# An antibody against an Archaeoglobaceae thioredoxin domain

The surface this antibody Fv covers is a patch of loops and helices on a thioredoxin domain protein from Archaeoglobaceae. It combines acidic side chains, hydrophobic groups and exposed backbone.

Target sequence: MIKAIVFTSDSCPYCRIFEKIVLNELKRKFPIEFEVVNISKNPDLAEKFNIEIVPTLILVKDGKVIGGFMGFSDLKTAEAAIKKQLKANCYGKCP

Starting antibody: VH: EVQLVESGGGLVQPGGSLRLSCAASGFTFDDYYMHWVRQAPGKGLEWVAGIRPYSGRTYYADSVKGRFTISADTSKNTAYLQMNSLRAEDTAVYYCARHSAEAGKSGLYWGQGTLVTVSS VL: DIQMTQSPSSLSASVGDRVTITCRASQDINMMVAWYQQKPGKAPKLLISWTNKLQSGVPSRFSGSGSGTDFTLTISSLQPEDFATYYCQQHRGYPYTFGQGTKVEIK

Structure prediction before any mutation:
Amino acid sequence: MIKAIVFTSDSCPYCRIFEKIVLNELKRKFPIEFEVVNISKNPDLAEKFNIEIVPTLILVKDGKVIGGFMGFSDLKTAEAAIKKQLKANCYGKCP
Amino acid sequence: EVQLVESGGGLVQPGGSLRLSCAASGFTFDDYYMHWVRQAPGKGLEWVAGIRPYSGRTYYADSVKGRFTISADTSKNTAYLQMNSLRAEDTAVYYCARHSAEAGKSGLYWGQGTLVTVSS
Amino acid sequence: DIQMTQSPSSLSASVGDRVTITCRASQDINMMVAWYQQKPGKAPKLLISWTNKLQSGVPSRFSGSGSGTDFTLTISSLQPEDFATYYCQQHRGYPYTFGQGTKVEIK
């Protein structure tokens, strides 16, 4: 199954806005699991995926990164990126 | 107010050692990346080393690998650059800089620099 | 390593002129470009991060644009205090690299 991991930090105001406005809507729209990880509190996981910029969302399938995006823009941009990535990875079915 | 104060620069002979310090204040030290960037007289900017304080992971420019060591002491909000086997080409102003993980604020904020002169 | 090619290396301009400085990355760096101003004897000052995010206290005549590999710093109406050297910098990957600088001089 495809899972989303969202990386944040305490010293990131955009991360709070992203979580409240963007992430909550993504959770409503996409039938996948979402996990939020603080890079300062979970340095091993952030290091495993080489995360330098927050907020960063990655899509993981079977332990491998299959997509995502770095930075923060708005809900419409984030939704479009995830929808494209899920379609490209045959979420539901593959042609 | 964010402040970065470098210290430890000076005159040193080739083959010598010097330790630079960067005292940080005004921000949550563990949430930022710390860097050293140098500028030789009349030259451009060269990134030297970086550290992720929350994990301790370090990175070096090829020109200093094996000779310089970056470290951080989170209890003192201080980054360090241990410089060994110094060469004339290491002569520069050394700037401490911090860098935020936050996408919209991810540029470098600079200290005022400390001069290192490597000469006989 | 990611090379940053900055142009021009120098330019002469008059107060009030529109100045454009470009920076090209050797590979895709997303939006991960910062621009710095440096005056003689001073530390670099961050003007713009994340391609186009103007930093606090920086005049609105400074702007940035671009994405991927091609980036631009624009000064819409050059002021006397803007005569300085300007650097672009990528932070997409280590080693972090800078352009060679653009010296903006009074004509």

Every structure and outcome here is computed, and none rests on a binding measurement. Numbering runs sequentially along each chain, without an antibody scheme. Antibody residues are labelled heavy-chain or light-chain; all others belong to the target.

At the start, target Glu52 is surrounded by heavy-chain Tyr33 and Arg52 and light-chain Tyr94 and Tyr96. Heavy-chain Ala101 and Ala103 form backbone hydrogen bonds with target Val54, while light-chain Met32 and Trp50 cover target Ile53.

## 1. Heavy-chain H99M

Heavy-chain His99, which grazes target Ile53, becomes methionine. The candidate is superior by the score, and the replacement is kept. Methionine finds no stable partner, and heavy-chain Asp31 loses its hydrogen bond to the Ser11 backbone, so the contacts do not explain the gain.

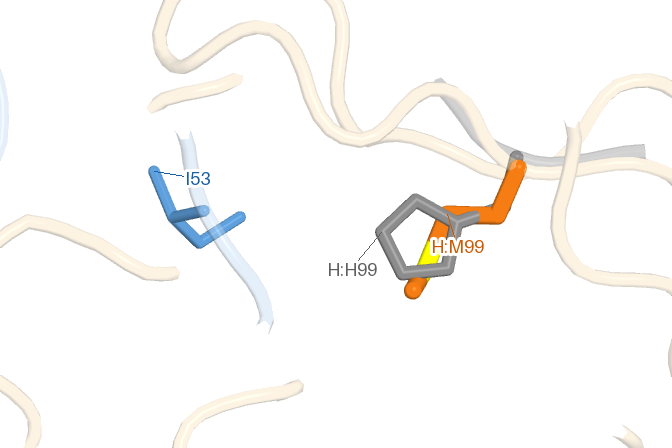
Heavy-chain H99M near Ile53, with the old side chain gray, the new one orange and target residues blue. Dashes in these pictures mark polar contacts in a single prediction; the text goes by what most predictions agree on, which may be fewer bonds.

## 2. Heavy-chain Y33R, light-chain N30G

Heavy-chain Tyr33 lies against Glu52 and hydrogen-bonds to its backbone; light-chain Asn30 brushes Met70. With arginine and glycine respectively, the candidate is inferior by the score to the best design so far. Arginine adds a salt bridge to Glu52, but heavy-chain Arg57 loses its bridge to Glu47, which may offset any benefit.

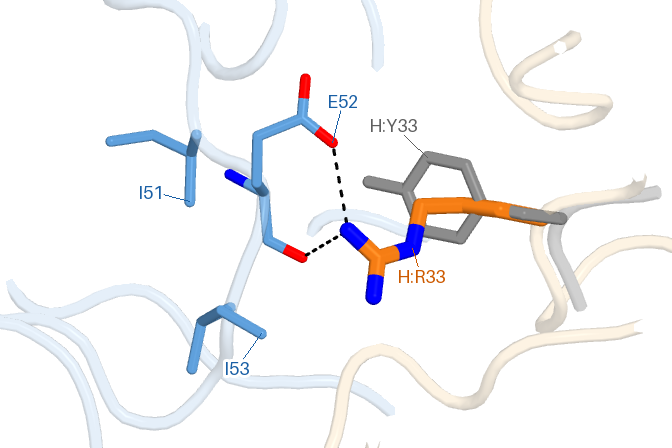
Heavy-chain Y33R beside target Ile51, Glu52 and Ile53.

## 3. Heavy-chain D30S and G104M

Heavy-chain Asp30 and Gly104, neither in lasting contact with the target, become serine and methionine. This pair is superior by the score and is carried forward. Methionine settles against Tyr14. Its flexible, nonpolar side chain plausibly suits that aromatic ring, although the serine may also contribute.

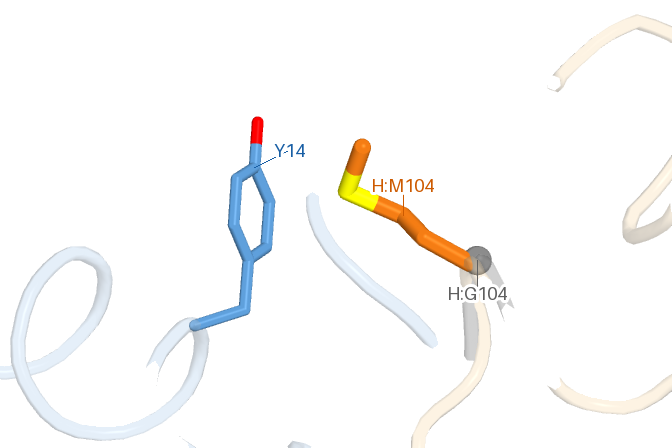
Heavy-chain G104M beside target Tyr14.

## 4. Heavy-chain M99R

Arginine replaces heavy-chain Met99, which now just reaches Glu52. The candidate is about level by the score, so methionine stays. Arginine makes a salt bridge with Glu52 and bonds to its backbone, but heavy-chain Tyr33 loses its own bond there, perhaps an even trade.

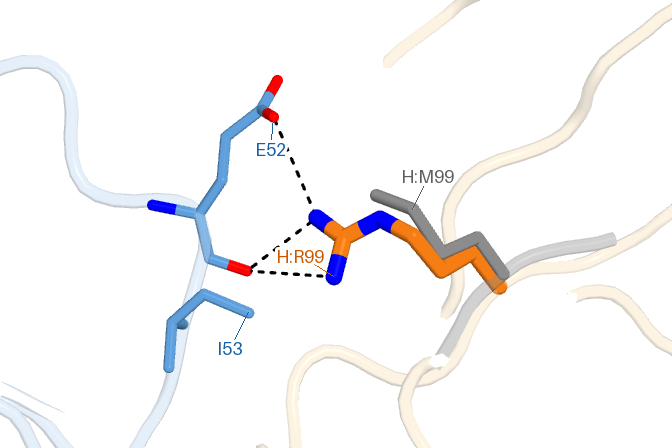
Heavy-chain M99R with target Glu52 and Ile53.

## 5. Light-chain N30E

Light-chain Asn30, at the edge of Met70, becomes glutamate. The score hardly moves, and asparagine is retained. Glutamate is equally peripheral, suggesting that its charge has little to engage.

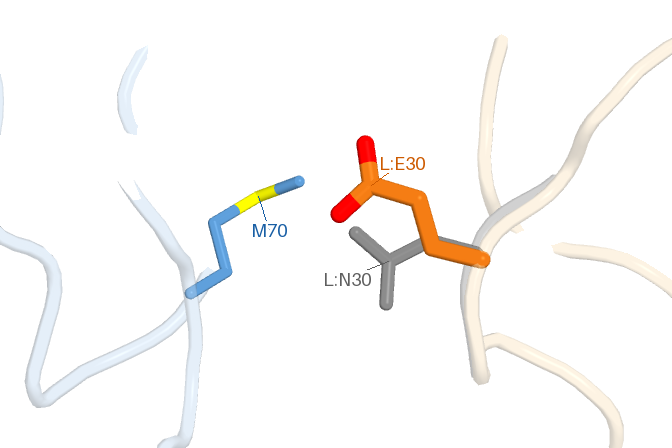
Light-chain N30E near target Met70.

## 6. Heavy-chain R52I and S100E

Heavy-chain Arg52 hydrogen-bonds to Asn50 and forms a salt bridge with target Glu52; heavy-chain Ser100 skims Ile53. Isoleucine and glutamate in their places are far inferior by the score. The modelled complex is too uncertain to assign contacts. Removing a positive charge and adding a negative one probably suits this acidic patch poorly.

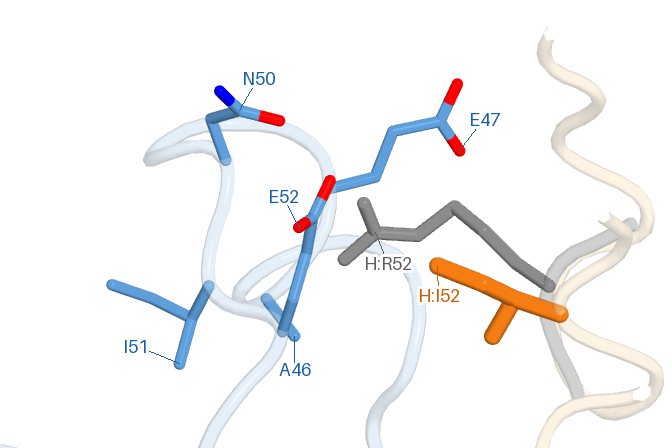
Heavy-chain R52I with target residues including Glu47, Asn50 and Glu52.

## 7. Heavy-chain D31E, light-chain Y96R

Heavy-chain Asp31, hydrogen-bonded to Ser11, becomes glutamate, and light-chain Tyr96, hydrogen-bonded to Glu52, becomes arginine. The result is comparable by the score, and neither is kept. Glutamate preserves the Ser11 bond and arginine forms a salt bridge with Glu52, apparently exchanging interactions of similar worth.

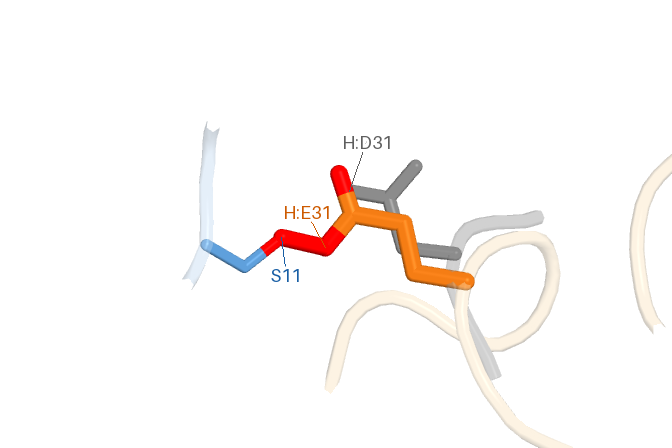
Heavy-chain D31E beside target Ser11.

## 8. Heavy-chain S100A, light-chain Y94D

Alanine replaces heavy-chain Ser100, at the fringe of Ile53, and aspartate replaces light-chain Tyr94, which rests on Glu52 and hydrogen-bonds to it. By the score, this candidate is far inferior. Aspartate puts negative charge beside Glu52, and heavy-chain Arg52 loses its salt bridge there. Repulsion is a likely cause, though the alanine's share is unknown.

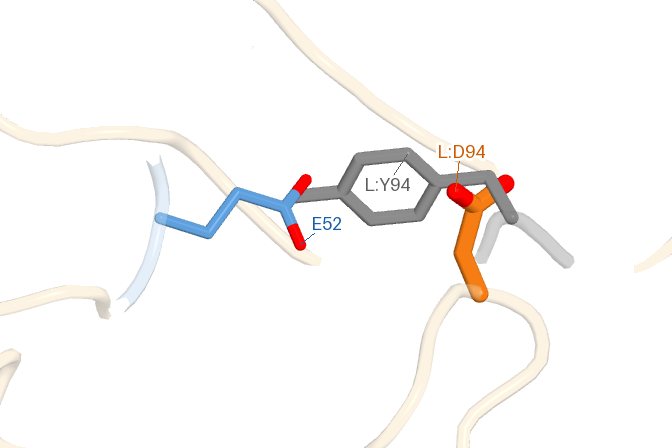
Light-chain Y94D beside target Glu52.

## 9. Heavy-chain R52K and M99R

Heavy-chain Arg52, partner to Asn50 and Glu52, becomes lysine, while heavy-chain Met99, in slight contact with Glu52, becomes arginine. The combination is superior by the score and becomes the best design so far.

Lysine gives up Asn50 but forms salt bridges with both Glu47 and Glu52, and arginine engages the Glu52 side chain and backbone. Heavy-chain Tyr32 also comes to rest on Ser11. Since heavy-chain M99R alone is neutral, the gain seems to need the lysine, by itself or in cooperation with the arginine.

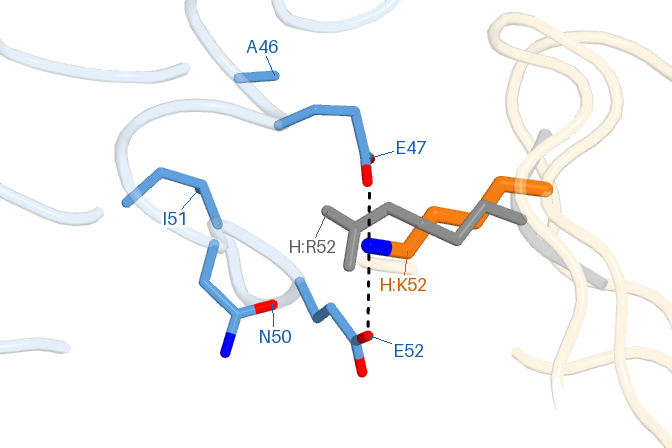
Heavy-chain R52K with target residues including Glu47, Asn50 and Glu52.

## 10. Heavy-chain Y33H, light-chain H91R

Heavy-chain Tyr33, lying against Glu52, becomes histidine; light-chain His91, grazing Ile53, becomes arginine. The pair is far inferior by the score. Histidine still meets Glu52 and arginine leans on Ile53, but heavy-chain Lys52 loses its close fit against Glu52. That loss, or a charge beside hydrophobic Ile53, may be responsible.

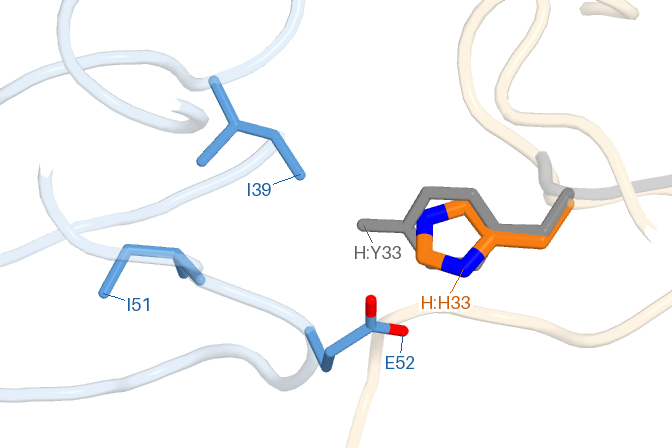
Heavy-chain Y33H with target Ile39, Ile51 and Glu52.

## 11. Heavy-chain Y54W, light-chain M32F

Heavy-chain Tyr54 spans Ile39, Ser40 and Pro43, and light-chain Met32 touches Met70. Substituting tryptophan and phenylalanine gives a design far inferior by the score. Phenylalanine contacts Ile53 and Met70, while tryptophan leaves the tyrosine's site to hydrogen-bond with Glu47. Uncovering that largely nonpolar site is a plausible cost.

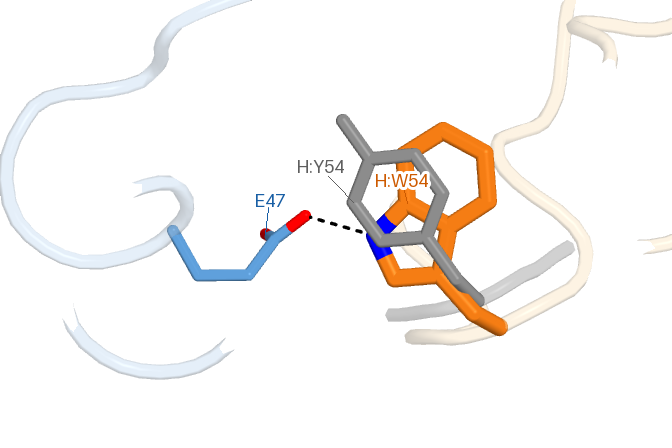
Heavy-chain Y54W near target Glu47, with the old binder laid onto the new pose.

## 12. Heavy-chain R99S, light-chain Y96D

Heavy-chain Arg99, which holds Glu52 by side chain and backbone, becomes serine. Light-chain Tyr96, now only brushing Glu52, becomes aspartate. The candidate is inferior by the score. Neither new residue keeps hold of the target, and the lost salt bridge and added negative charge may both count against it.

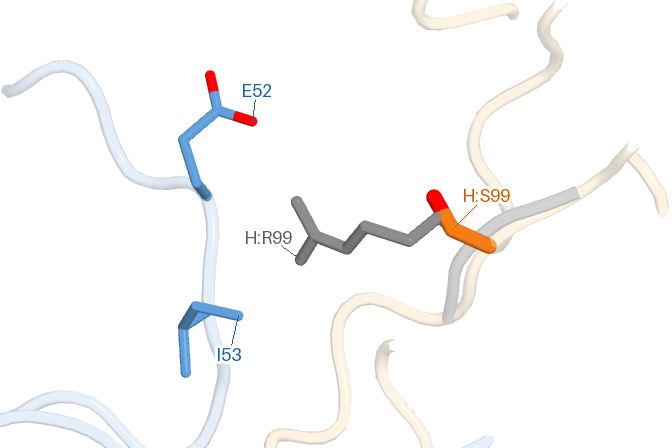
Heavy-chain R99S with target Glu52 and Ile53.

## 13. Heavy-chain S106H, light-chain Y94F

Histidine replaces heavy-chain Ser106, which skims Ile53, and phenylalanine replaces light-chain Tyr94, hydrogen-bonded to Glu52. By the score, the result is far inferior. Histidine sits against Ile53, while phenylalanine, lacking a hydroxyl, loses the bond and most contact with Glu52. The hydroxyl probably matters, though the bulkier histidine could also hurt.

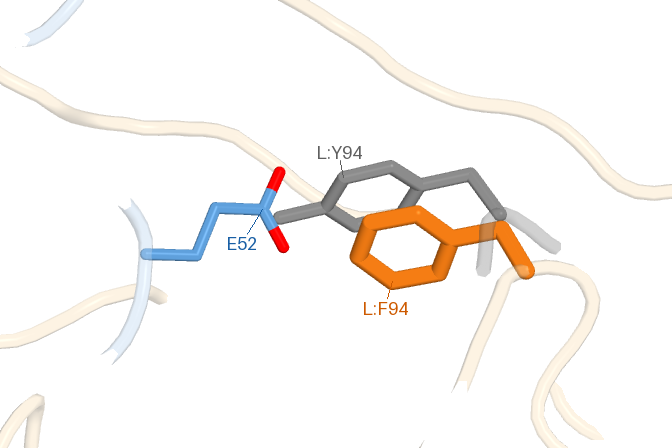
Light-chain Y94F beside target Glu52.

## 14. Heavy-chain A101F, light-chain N30I

Heavy-chain Ala101, paired with the Val54 backbone, becomes phenylalanine, and light-chain Asn30, grazing Met70, becomes isoleucine. Together they are inferior by the score. Isoleucine remains peripheral. Phenylalanine keeps the backbone bond and reaches Ile39 and Ser40, but seems to displace heavy-chain Tyr54 from Ile39.

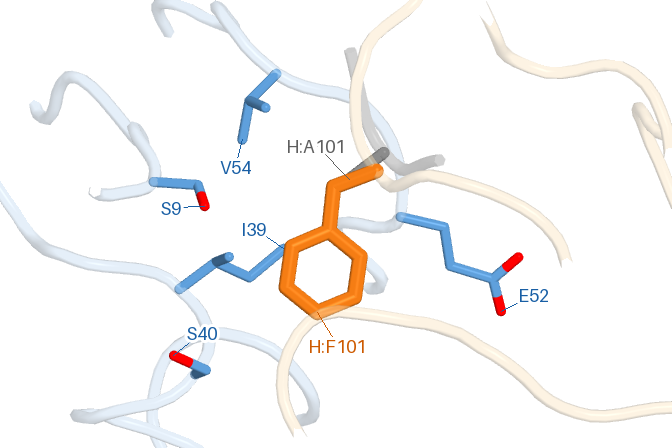
Heavy-chain A101F with target residues including Ile39, Ser40 and Val54.

## 15. Heavy-chain A101F

Phenylalanine now replaces heavy-chain Ala101, the backbone partner of Val54, on its own. This too is inferior by the score. The ring again reaches Ile39 and Ser40, while heavy-chain Tyr54 loses Ile39, heavy-chain Tyr32 loses Ser11, and heavy-chain Glu102 loses its bond to the Tyr14 backbone. This replacement suffices for a setback, probably by crowding its neighbours.

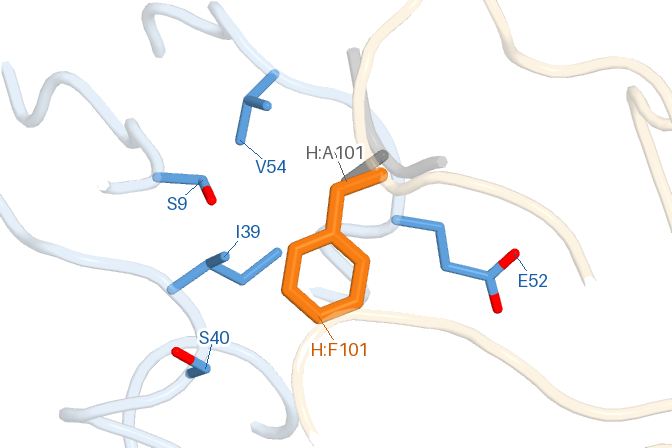
Heavy-chain A101F among target Ser9, Ile39, Ser40, Glu52 and Val54.

## 16. Heavy-chain Y32M, light-chain Y94I

Heavy-chain Tyr32 rests on Ser11, and light-chain Tyr94 hydrogen-bonds to Glu52. With methionine and isoleucine instead, the design is inferior by the score. Neither maintains a target contact, so either loss could explain the decline.

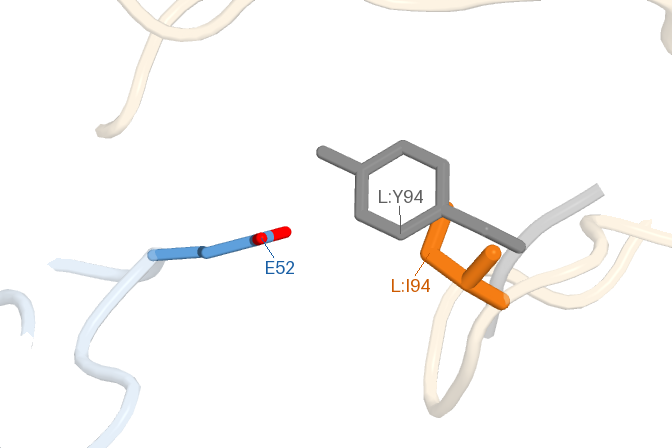
Light-chain Y94I near target Glu52.

## 17. Heavy-chain Y54F

Heavy-chain Tyr54, lying across Ile39, Ser40 and Pro43, becomes phenylalanine. The candidate is roughly equal by the score, and tyrosine stays. Phenylalanine loses Ile39 but still covers Ser40 and Pro43, suggesting that the ring matters more here than the hydroxyl.

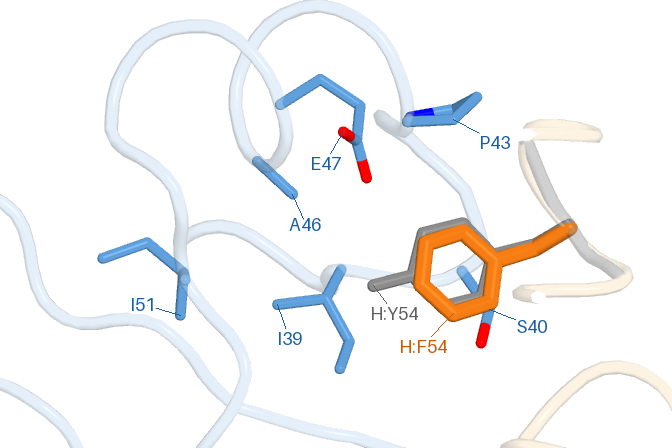
Heavy-chain Y54F with target residues including Ile39, Ser40 and Pro43.

## 18. Heavy-chain A101I, light-chain H91V

Isoleucine replaces heavy-chain Ala101, bonded to the Val54 backbone, and valine replaces light-chain His91, which brushes Ile53. This pair is far inferior by the score. Valine makes no lasting contact; isoleucine keeps the bond and presses against Ile39, Ile53 and Val54. Contacts elsewhere with Ser11, Ser40 and Glu47 are lost, again suggesting crowding, although valine may share the blame.

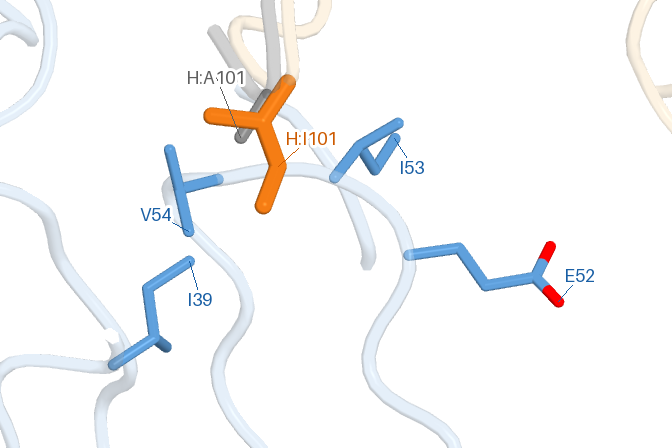
Heavy-chain A101I with target Ile39, Glu52, Ile53 and Val54.

## What this target wants from a binder

Candidate 9 is the best overall, far superior to the start by the score, with a confidently predicted interface. It carries heavy-chain D30S, R52K, H99R and G104M and an unchanged light chain.

Final antibody: VH: EVQLVESGGGLVQPGGSLRLSCAASGFTFSDYYMHWVRQAPGKGLEWVAGIKPYSGRTYYADSVKGRFTISADTSKNTAYLQMNSLRAEDTAVYYCARRSAEAMKSGLYWGQGTLVTVSS VL: DIQMTQSPSSLSASVGDRVTITCRASQDINMMVAWYQQKPGKAPKLLISWTNKLQSGVPSRFSGSGSGTDFTLTISSLQPEDFATYYCQQHRGYPYTFGQGTKVEIK

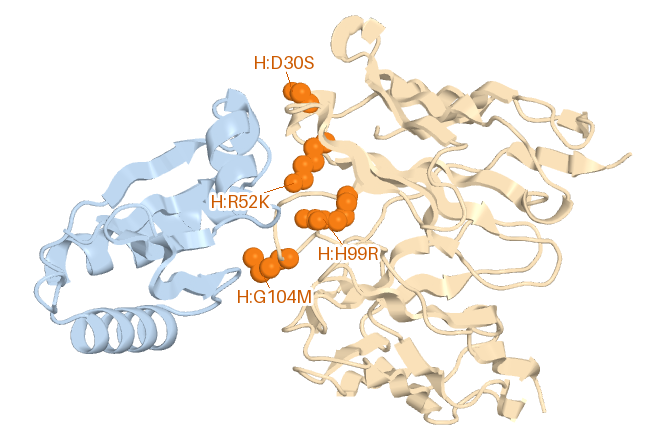
The final complex, with the target pale blue, the binder pale orange and side chains that differ from the start as orange spheres.

The predictions favor well-placed positive charge facing target Glu47 and Glu52, supplied by heavy-chain Lys52 and Arg99 together. They also favor keeping heavy-chain Tyr33 and light-chain Tyr94 around Glu52, although these are only ever replaced alongside another residue.

Beyond the acids, they favor tyrosine or phenylalanine at heavy-chain 54, over Ser40 and Pro43, and a small residue at heavy-chain 101, where the loop pairs with the Val54 backbone. Heavy-chain Asp31 and Tyr32 meet Ser11, heavy-chain Glu102 and Met104 cover Tyr14, and light-chain Met32 and Trp50 offer nonpolar surface to the Ile53 and Met70 region.

The predictions argue against acidic residues near Glu52, bulk at heavy-chain 101, and new contacts that push established ones aside.